# A nanobody against a Snodgrassella immunity protein

The binder covered a surface of β-strands and flanking helices on an Immunity protein 35 domain-containing protein from Snodgrassella. This surface offered a hydrophobic patch bordered by charged side chains.

Target sequence: MIKFTEALKLARNHISKMNISCEIVHIERFSEGWYFCYQSRNYLDTGNFSDILAGNAPIIVDKDTGVVINTVSAYPIE

Starting nanobody (VHH): QVQLQESGGGLVQAGGSLRLSCAASGNTRRNNLMGWYRQAPGKEREFVAAILKRGTTFYADSVKGRFTISRDNAKNTVYLQMNSLKPEDTAVYYCASILRDYWGQGTQVTVSS

The two are predicted to dock like this:
């Protein structure tokens, strides 16, 4: 089973590959793994609505395999 | 641009308790995930506990049930209550703003038998 620190590392690695600078804003353990909600750093710093991410799916890390599920990729493991 | 200052370390007998504090200053707006790590001599730094601004907590298995992390968002301060201390808890304890990769200088905790 994947520990918190490994799940966090995998989620942060996934976020680091995004075109927009993002930060994790919520973390939850659920029956299938971990999910991580994120938002643009510019929005978090400034409140400027033009920087807000809307409709972005959470990053999910599988509890057993560590597979990162990416709703915008045909290859969810990059 | 955030400074983290630990306090509350010291020498304590096995079975005793200590409460660590971490005061954050500077730009504290994005300190959403705060936590504690520790490093014993000759060992790698290891995760102890973390807490989100909204209060959700995470613990290493080795401290679960003995340590409690908490935070006071108004004071920008994170606490680690350490109960039932064991000699293997002896380490330098570091406060961290985990998602920002900022670290304090560390505070020594020594648990004697």
């Amino acid at each position: 089973m994947i520990k918190f620190t490994e799940a966090l590392k995998l989620a942060r690695n996934h976020i680091s590959k995004m075109n927009i600078s993002c930060e994790i804003v919520h973390i939850e353990r659920f029956s299938e793994g971990w999910y991580f909600c994120y938002q643009s750093r510019n929005y978090l710093d400034t409140g400027n609505f033009s920087d807000i991410l809307a409709g972005n799916a959470p990053i999910i890390v599988d509890k057993d395999t560590g597979v990162v599920i990416n709703t915008v990729s045909a290859y969810p493991i990059e | 641009q955030v400074q983290l200052q630990e306090s509350g370390g010291g020498l304590v007998q096995a079975g005793g308790s200590l409460r660590l504090s971490c005061a954050a200053s500077g730009n504290t707006r994005r300190n959403n995930l705060m936590g504690w790590y520790r490093q014993a001599p000759g060992k790698e730094r290891e995760f102890v506990a973390a807490i989100l601004k909204r209060g959700t907590t995470f613990y290493a298995d080795s401290v679960k049930g003995r340590f409690t992390i908490s935070r006071d968002n108004a004071k920008n301060t994170v606490y680690l209550q350490m109960n039932s201390l064991k000699p293997e808890d002896t380490a330098v304890y570091y406060c961290a703003s985990i998602l920002r990769d900022y670290w304090g200088q560390g505070t020594q905790v020594t648990v004697s038998s």

Residues are numbered sequentially along each chain, not by an antibody scheme. Every structure, and every gain, loss or lack of effect described here, was estimated by computation rather than measured.

At the start, the target's Phe4, Ile27 and Trp34 formed a patch covered by binder Leu33, Phe47, Ala50, Leu52 and Phe58. CDR1 reached toward target Val25 and Asp45, while CDR3 gathered around target Arg12. Each candidate was made from the best design so far, called the parent.

## The charged rim and the hydrophobic patch

Candidate 1 carried Arg30Lys/Ile98Val. In CDR1, Arg30 had formed a salt bridge with target Asp45 while lying near the like-charged target Arg41. In CDR3, the backbone of Ile98 had hydrogen-bonded to target Arg12. The pair was predicted to be strongly deleterious and was dropped. The nanobody could not be placed reliably, so neither edit could be singled out, although lysine may have been a poor substitute for arginine's longer reach.

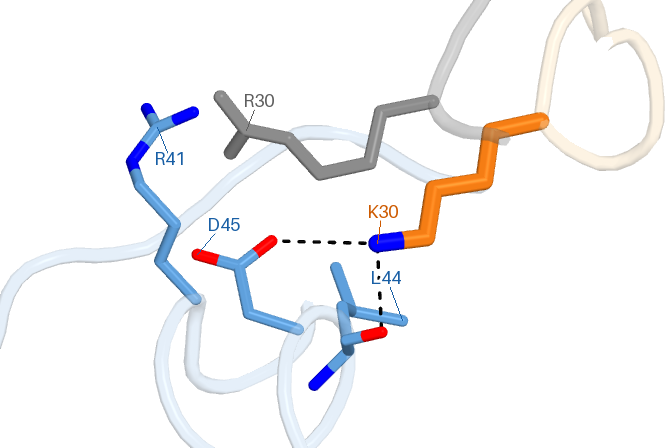
Arg30Lys beside target Arg41, Leu44 and Asp45, with the old side chain gray, the new one orange and target residues blue. Throughout, dashed lines are the polar contacts of just the one model drawn; the description keeps to bonds found in a majority of the models.

Candidate 2, Leu52Val, shortened a CDR2 side chain that rested against target Ile27. It was more likely to bind, by the model, and became the parent. Val52 still met Ile27, while binder Leu33 gained target Leu8 and binder Thr56 hydrogen-bonded to target Glu28. Binder Asn32 traded its hydrogen bond to target Val25 for packing, and binder Ala50 and Arg54 loosened their contacts. The smaller residue probably let the loops settle differently on the strands.

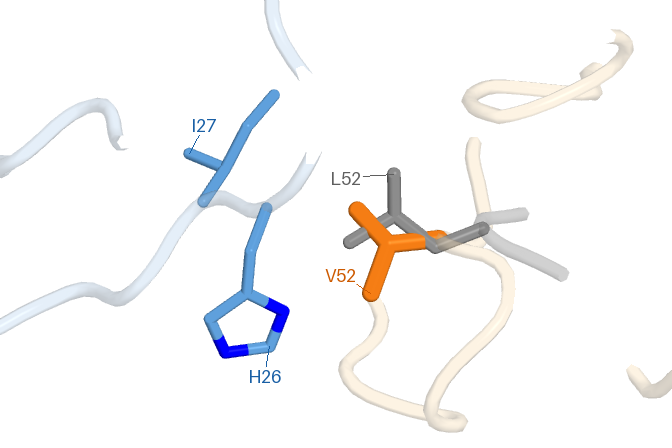
Leu52Val with target His26 and Ile27.

Candidate 3 combined Asn32Tyr/Ala50Trp. Asn32 in CDR1 had lain against target Val25, and Ala50 in CDR2 had only grazed target Phe4. The edits were predicted to destabilize the complex severely and were not kept. No dependable arrangement emerged. Crowding was a plausible cause, since both side chains grew.

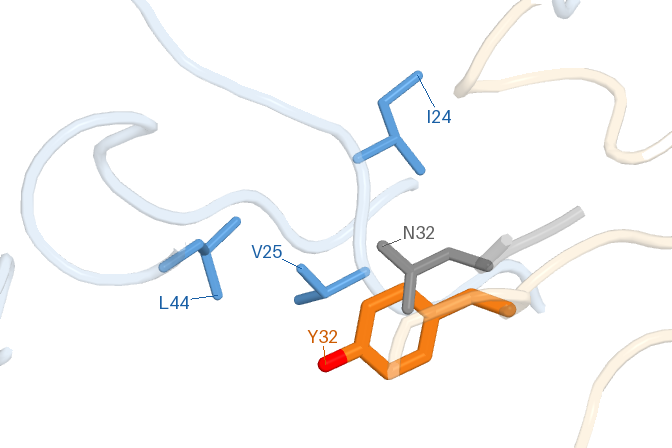
Asn32Tyr with target Ile24, Val25 and Leu44.

In candidate 4, Leu33Ile/Phe58Asp, both edits faced the patch. Leu33 in CDR1 had touched target Phe4, Leu8 and Ile27, and Phe58 in CDR2 had covered target Phe4, Ile27 and Trp34. By the model, this candidate was far less likely to bind, and the parent stood. Its position on the target was uncertain. Burying a carboxylate among nonpolar groups would be costly, though isoleucine's different branching may also have contributed.

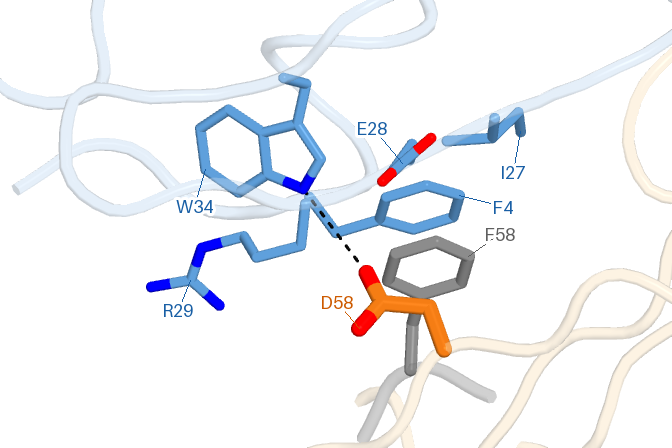
Phe58Asp with target Phe4, Ile27, Glu28, Arg29 and Trp34.

## Around the target's strands and Arg12

Candidate 5, Thr56Ser, removed a methyl group from a CDR2 residue that both packed against and hydrogen-bonded to target Glu28. The edit was predicted to be neutral and was not adopted. Ser56 kept that bond and added one to the backbone of target Ile27. Elsewhere, binder Ala50 regained target Phe4, but binder Asp101 lost its salt bridge to target Arg12. The shared hydroxyl may have been what mattered.

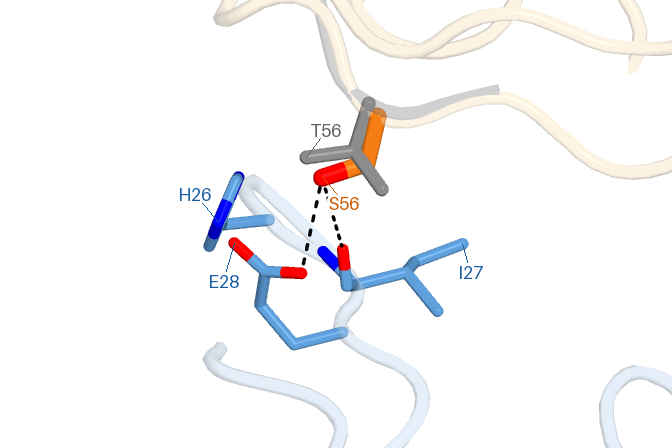
Thr56Ser with target His26, Ile27 and Glu28.

Candidate 6 introduced Arg30Tyr/Leu99Trp. Arg30 had paired with target Asp45. Leu99 in CDR3 had nestled against target Arg12, Glu23 and Ile24, with a backbone hydrogen bond to Arg12. The combination was predicted to be deleterious and was set aside. Tyr30 found no lasting partner, whereas Trp99 kept the leucine's contacts and reached target Leu8 and Ile15. Binder Asp61 and Arg100 gained salt bridges, but Asp101 lost its own and Arg100 approached target Arg41. The added nonpolar contact apparently did not repay the disturbed charge pairing.

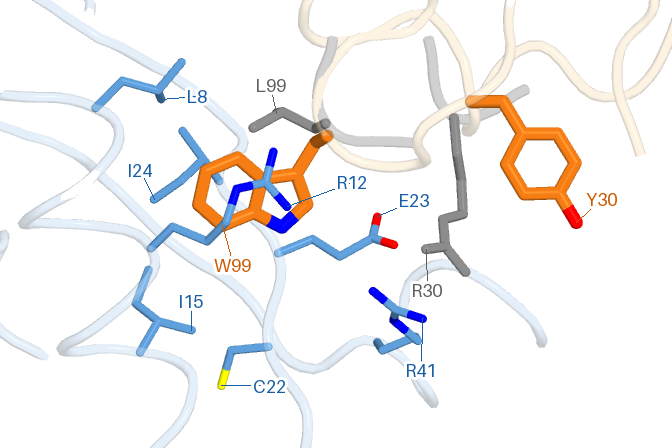
Leu99Trp and Arg30Tyr with target Leu8, Arg12, Ile15, Glu23, Ile24 and Arg41.

Candidate 7, Arg54Lys, altered a CDR2 residue that leaned on target His26. It was about as likely to bind as the parent, by the model, so the parent stayed. Lys54 made the same contact, suggesting that either long, positive side chain could serve.

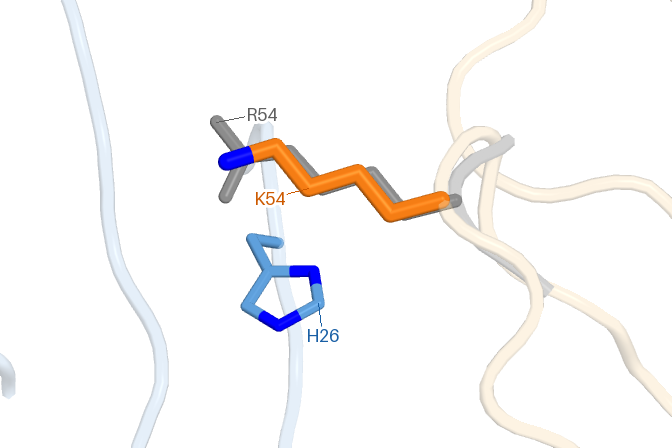
Arg54Lys with target His26.

Candidate 8 carried Asn32Tyr alone, at the CDR1 position adjoining target Val25. The edit was predicted to stabilize the complex and was carried forward. Tyr32 touched both Val25 and target Leu44, and its ring probably suited these nonpolar neighbors better than an amide did. This pointed to Ala50Trp as the damaging edit in candidate 3.

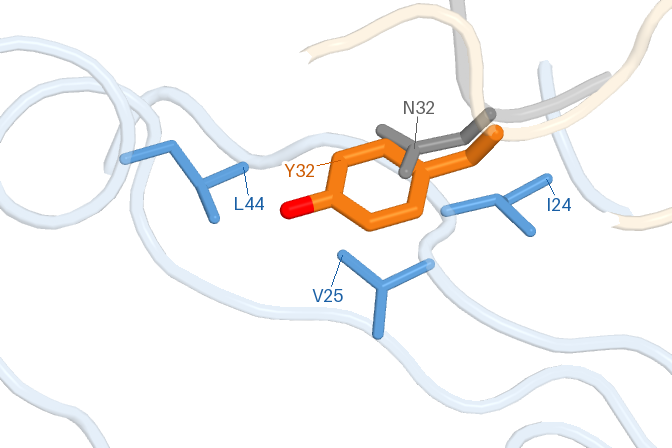
Asn32Tyr beside target Ile24, Val25 and Leu44.

Candidate 9, Ile98Glu, placed an acid in CDR3 where isoleucine had only brushed target Leu8 and Arg12. The model made it less likely to bind, and it was discarded. Glu98 formed a salt bridge and a backbone hydrogen bond with Arg12 but sat near the negative target Glu23. Binder Arg30 gained a bridge to Glu23, while binder Leu99 lost its hold on both Arg12 and Glu23. Repulsion and the disturbed leucine probably outweighed the new ion pairs.

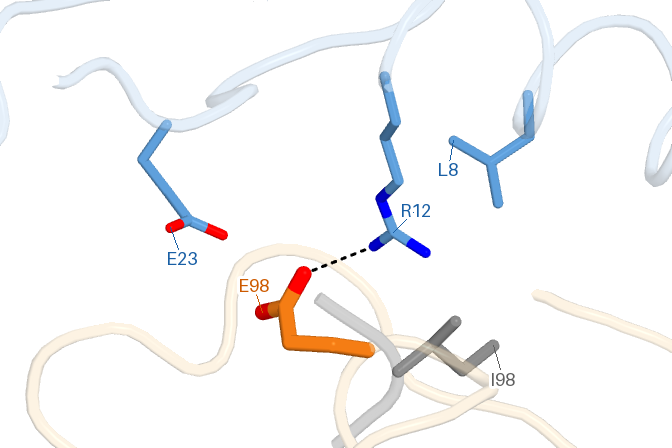
Ile98Glu with target Leu8, Arg12 and Glu23.

## CDR2 and the target's aromatic residues

Candidate 10 joined Arg54Lys/Phe58Leu. Arg54 had contacted target His26, and Phe58 had spanned target Phe4, Ile27 and Trp34. A large destabilization of the complex was predicted, leaving the parent in place. Lys54 still met His26, now joined by binder Val52, but Leu58 reached only Phe4. Since Arg54Lys had been neutral in an earlier parent, losing the broad aromatic ring was the likelier cause.

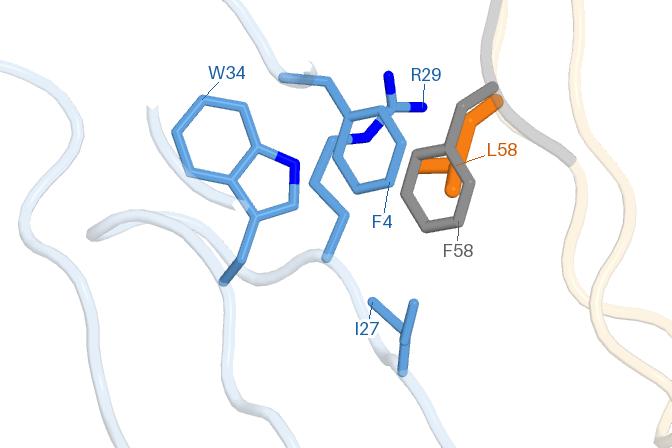
Phe58Leu with target Phe4, Ile27, Arg29 and Trp34.

Candidate 11, Phe58Tyr, added a hydroxyl to that same ring over target Phe4, Ile27 and Trp34. It was predicted to be strongly deleterious and was not retained. Tyr58 preserved the packing and hydrogen-bonded to the backbone of Ile27. Binder Val52 and Asp61 gained contacts, while binder Thr56 stopped packing against target Glu28. These changes did not explain so large a penalty, though stripping water from the hydroxyl might have contributed.

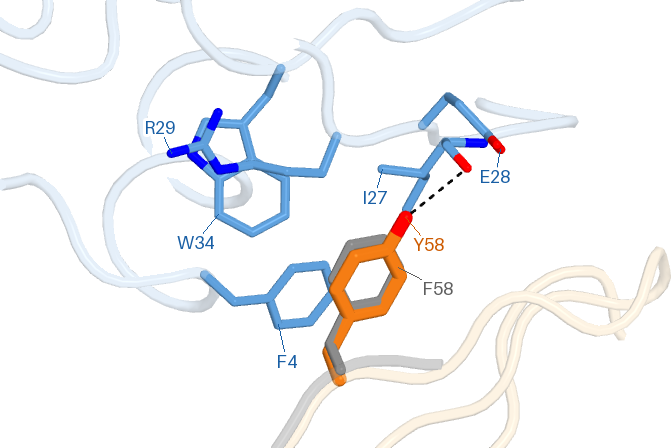
Phe58Tyr with target Phe4, Ile27, Glu28, Arg29 and Trp34.

## The CDR1 and CDR3 contacts

Candidate 12 made the CDR1 edits Arg29Ser/Tyr32Val. Binder Arg29 had skimmed target Leu44 and Asp45, and Tyr32 had rested on target Val25 and Leu44. Together the edits were predicted to be beneficial, and this became the parent. Ser29 had no persistent contact, and Val32 kept Val25. Binder Arg30 gained a salt bridge to target Glu23 and a hydrogen bond to the Leu44 backbone, and binder Phe58 reached the target's Arg29. Binder Leu33 and Leu99 lost target Leu8 and Glu23, respectively. A compact residue at position 32 may have given Arg30 room to engage.

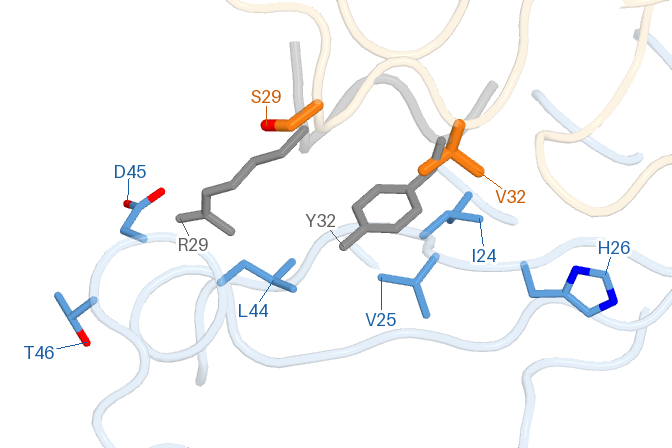
Tyr32Val and Arg29Ser with target Ile24, Val25, His26, Leu44 and Asp45.

Candidate 13, Leu33Phe/Leu99Trp, enlarged two leucines. Leu33 had sat against target Phe4 and Ile27, and Leu99 against target Arg12 and Ile24, its backbone bonded to Arg12. Binding became far less likely, by the model, and both edits were dropped. No trustworthy placement was found, perhaps because the interface could not accommodate the added bulk.

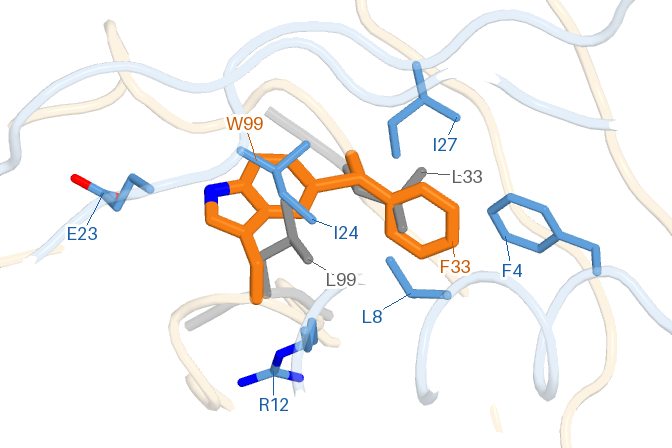
Leu99Trp and Leu33Phe with target Phe4, Leu8, Arg12, Glu23, Ile24 and Ile27.

Candidate 14 carried only Leu33Phe, replacing the leucine over target Phe4 and Ile27. It was predicted to destabilize the complex greatly, so the parent remained. Phe33 kept both contacts and added target Leu8, while binder Phe58 lost target Arg29. The contacts explained little, but the rigid ring may have wedged the surfaces out of register. This edit alone could have accounted for much of the penalty in candidate 13.

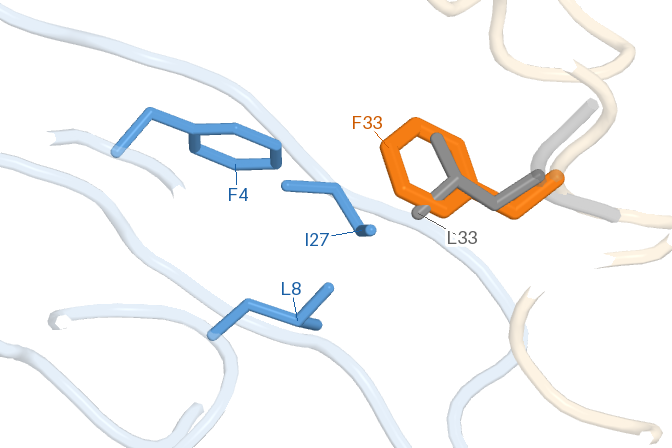
Leu33Phe with target Phe4, Leu8 and Ile27.

Candidate 15, Ser29Arg, restored the original CDR1 residue where serine had lacked a regular partner. The predicted effect was neutral, and Ser29 was kept. The arginine hydrogen-bonded to the backbone of target Leu44 without evident benefit, implying that Tyr32Val had supplied the gain in candidate 12.

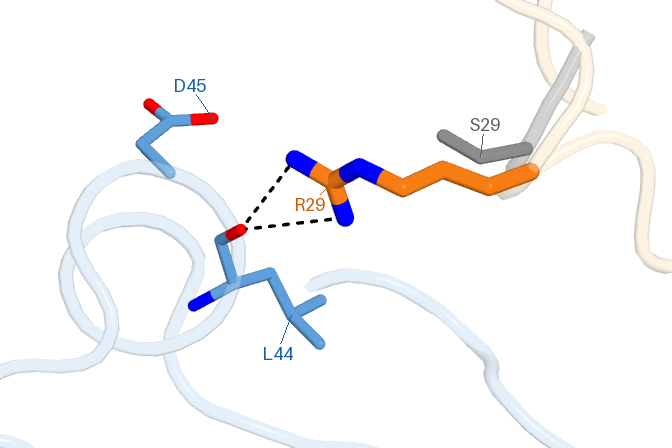
Ser29Arg with target Leu44 and Asp45.

Candidate 16, Ile98Leu, changed a CDR3 residue whose backbone hydrogen-bonded to target Arg12. It was predicted neither to stabilize nor to destabilize the complex appreciably, and was not taken forward. Leu98 kept the bond, and binder Leu33 regained target Leu8. A main-chain contact probably tolerated either nonpolar isomer.

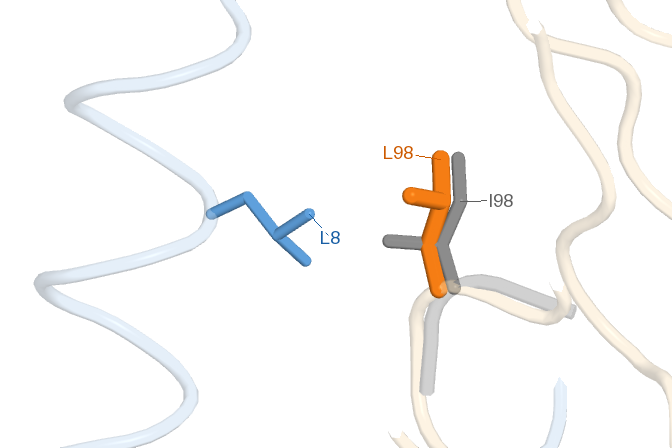
Ile98Leu with target Leu8.

## The whole interface

The best design was candidate 12, which differed from the start by Arg29Ser/Asn32Val/Leu52Val. By the model, it was far more likely to bind than the starting nanobody, and its interface was predicted with confidence.

Final sequence: QVQLQESGGGLVQAGGSLRLSCAASGNTSRNVLMGWYRQAPGKEREFVAAIVKRGTTFYADSVKGRFTISRDNAKNTVYLQMNSLKPEDTAVYYCASILRDYWGQGTQVTVSS

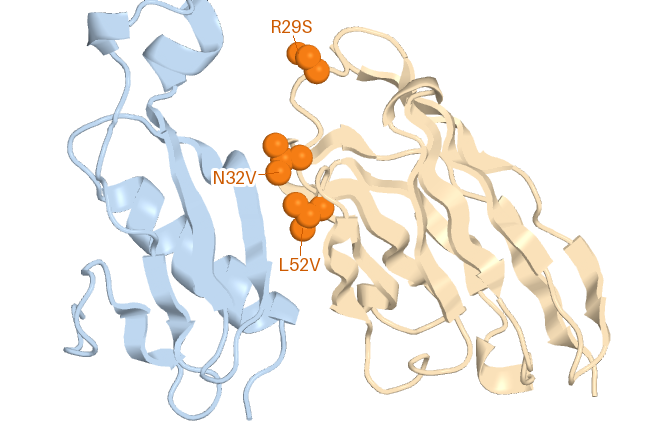
The final complex, with the target pale blue, the binder pale orange and side chains that differ from the start as orange spheres.

The predictions favored closely fitted nonpolar cover for target Phe4, Ile27 and Trp34: phenylalanine at binder position 58, leucine at 33, valine at 52 and a small residue at 50, alongside the unedited framework Phe47. Against target Val25, binder position 32 did best with valine, followed by tyrosine and then asparagine. At the rim, the favored design paired binder Arg30 with target Glu23 and Asp45, and held target Arg12 through binder Asp101 and the backbones of Ile98 and Leu99. Arg30 and Leu99 were only ever edited together with other residues, so their individual importance remained uncertain. Binder positions 29, 54 and 56 tolerated the alternatives tried, and 98 accepted leucine.

The predictions argued against aromatic bulk at binder positions 33 and 50, any tested replacement of Phe58, and an acid at 98 near target Glu23. Added contacts often came without a predicted gain, and the model preferred compact hydrophobic side chains that appeared to let their neighbors sit well.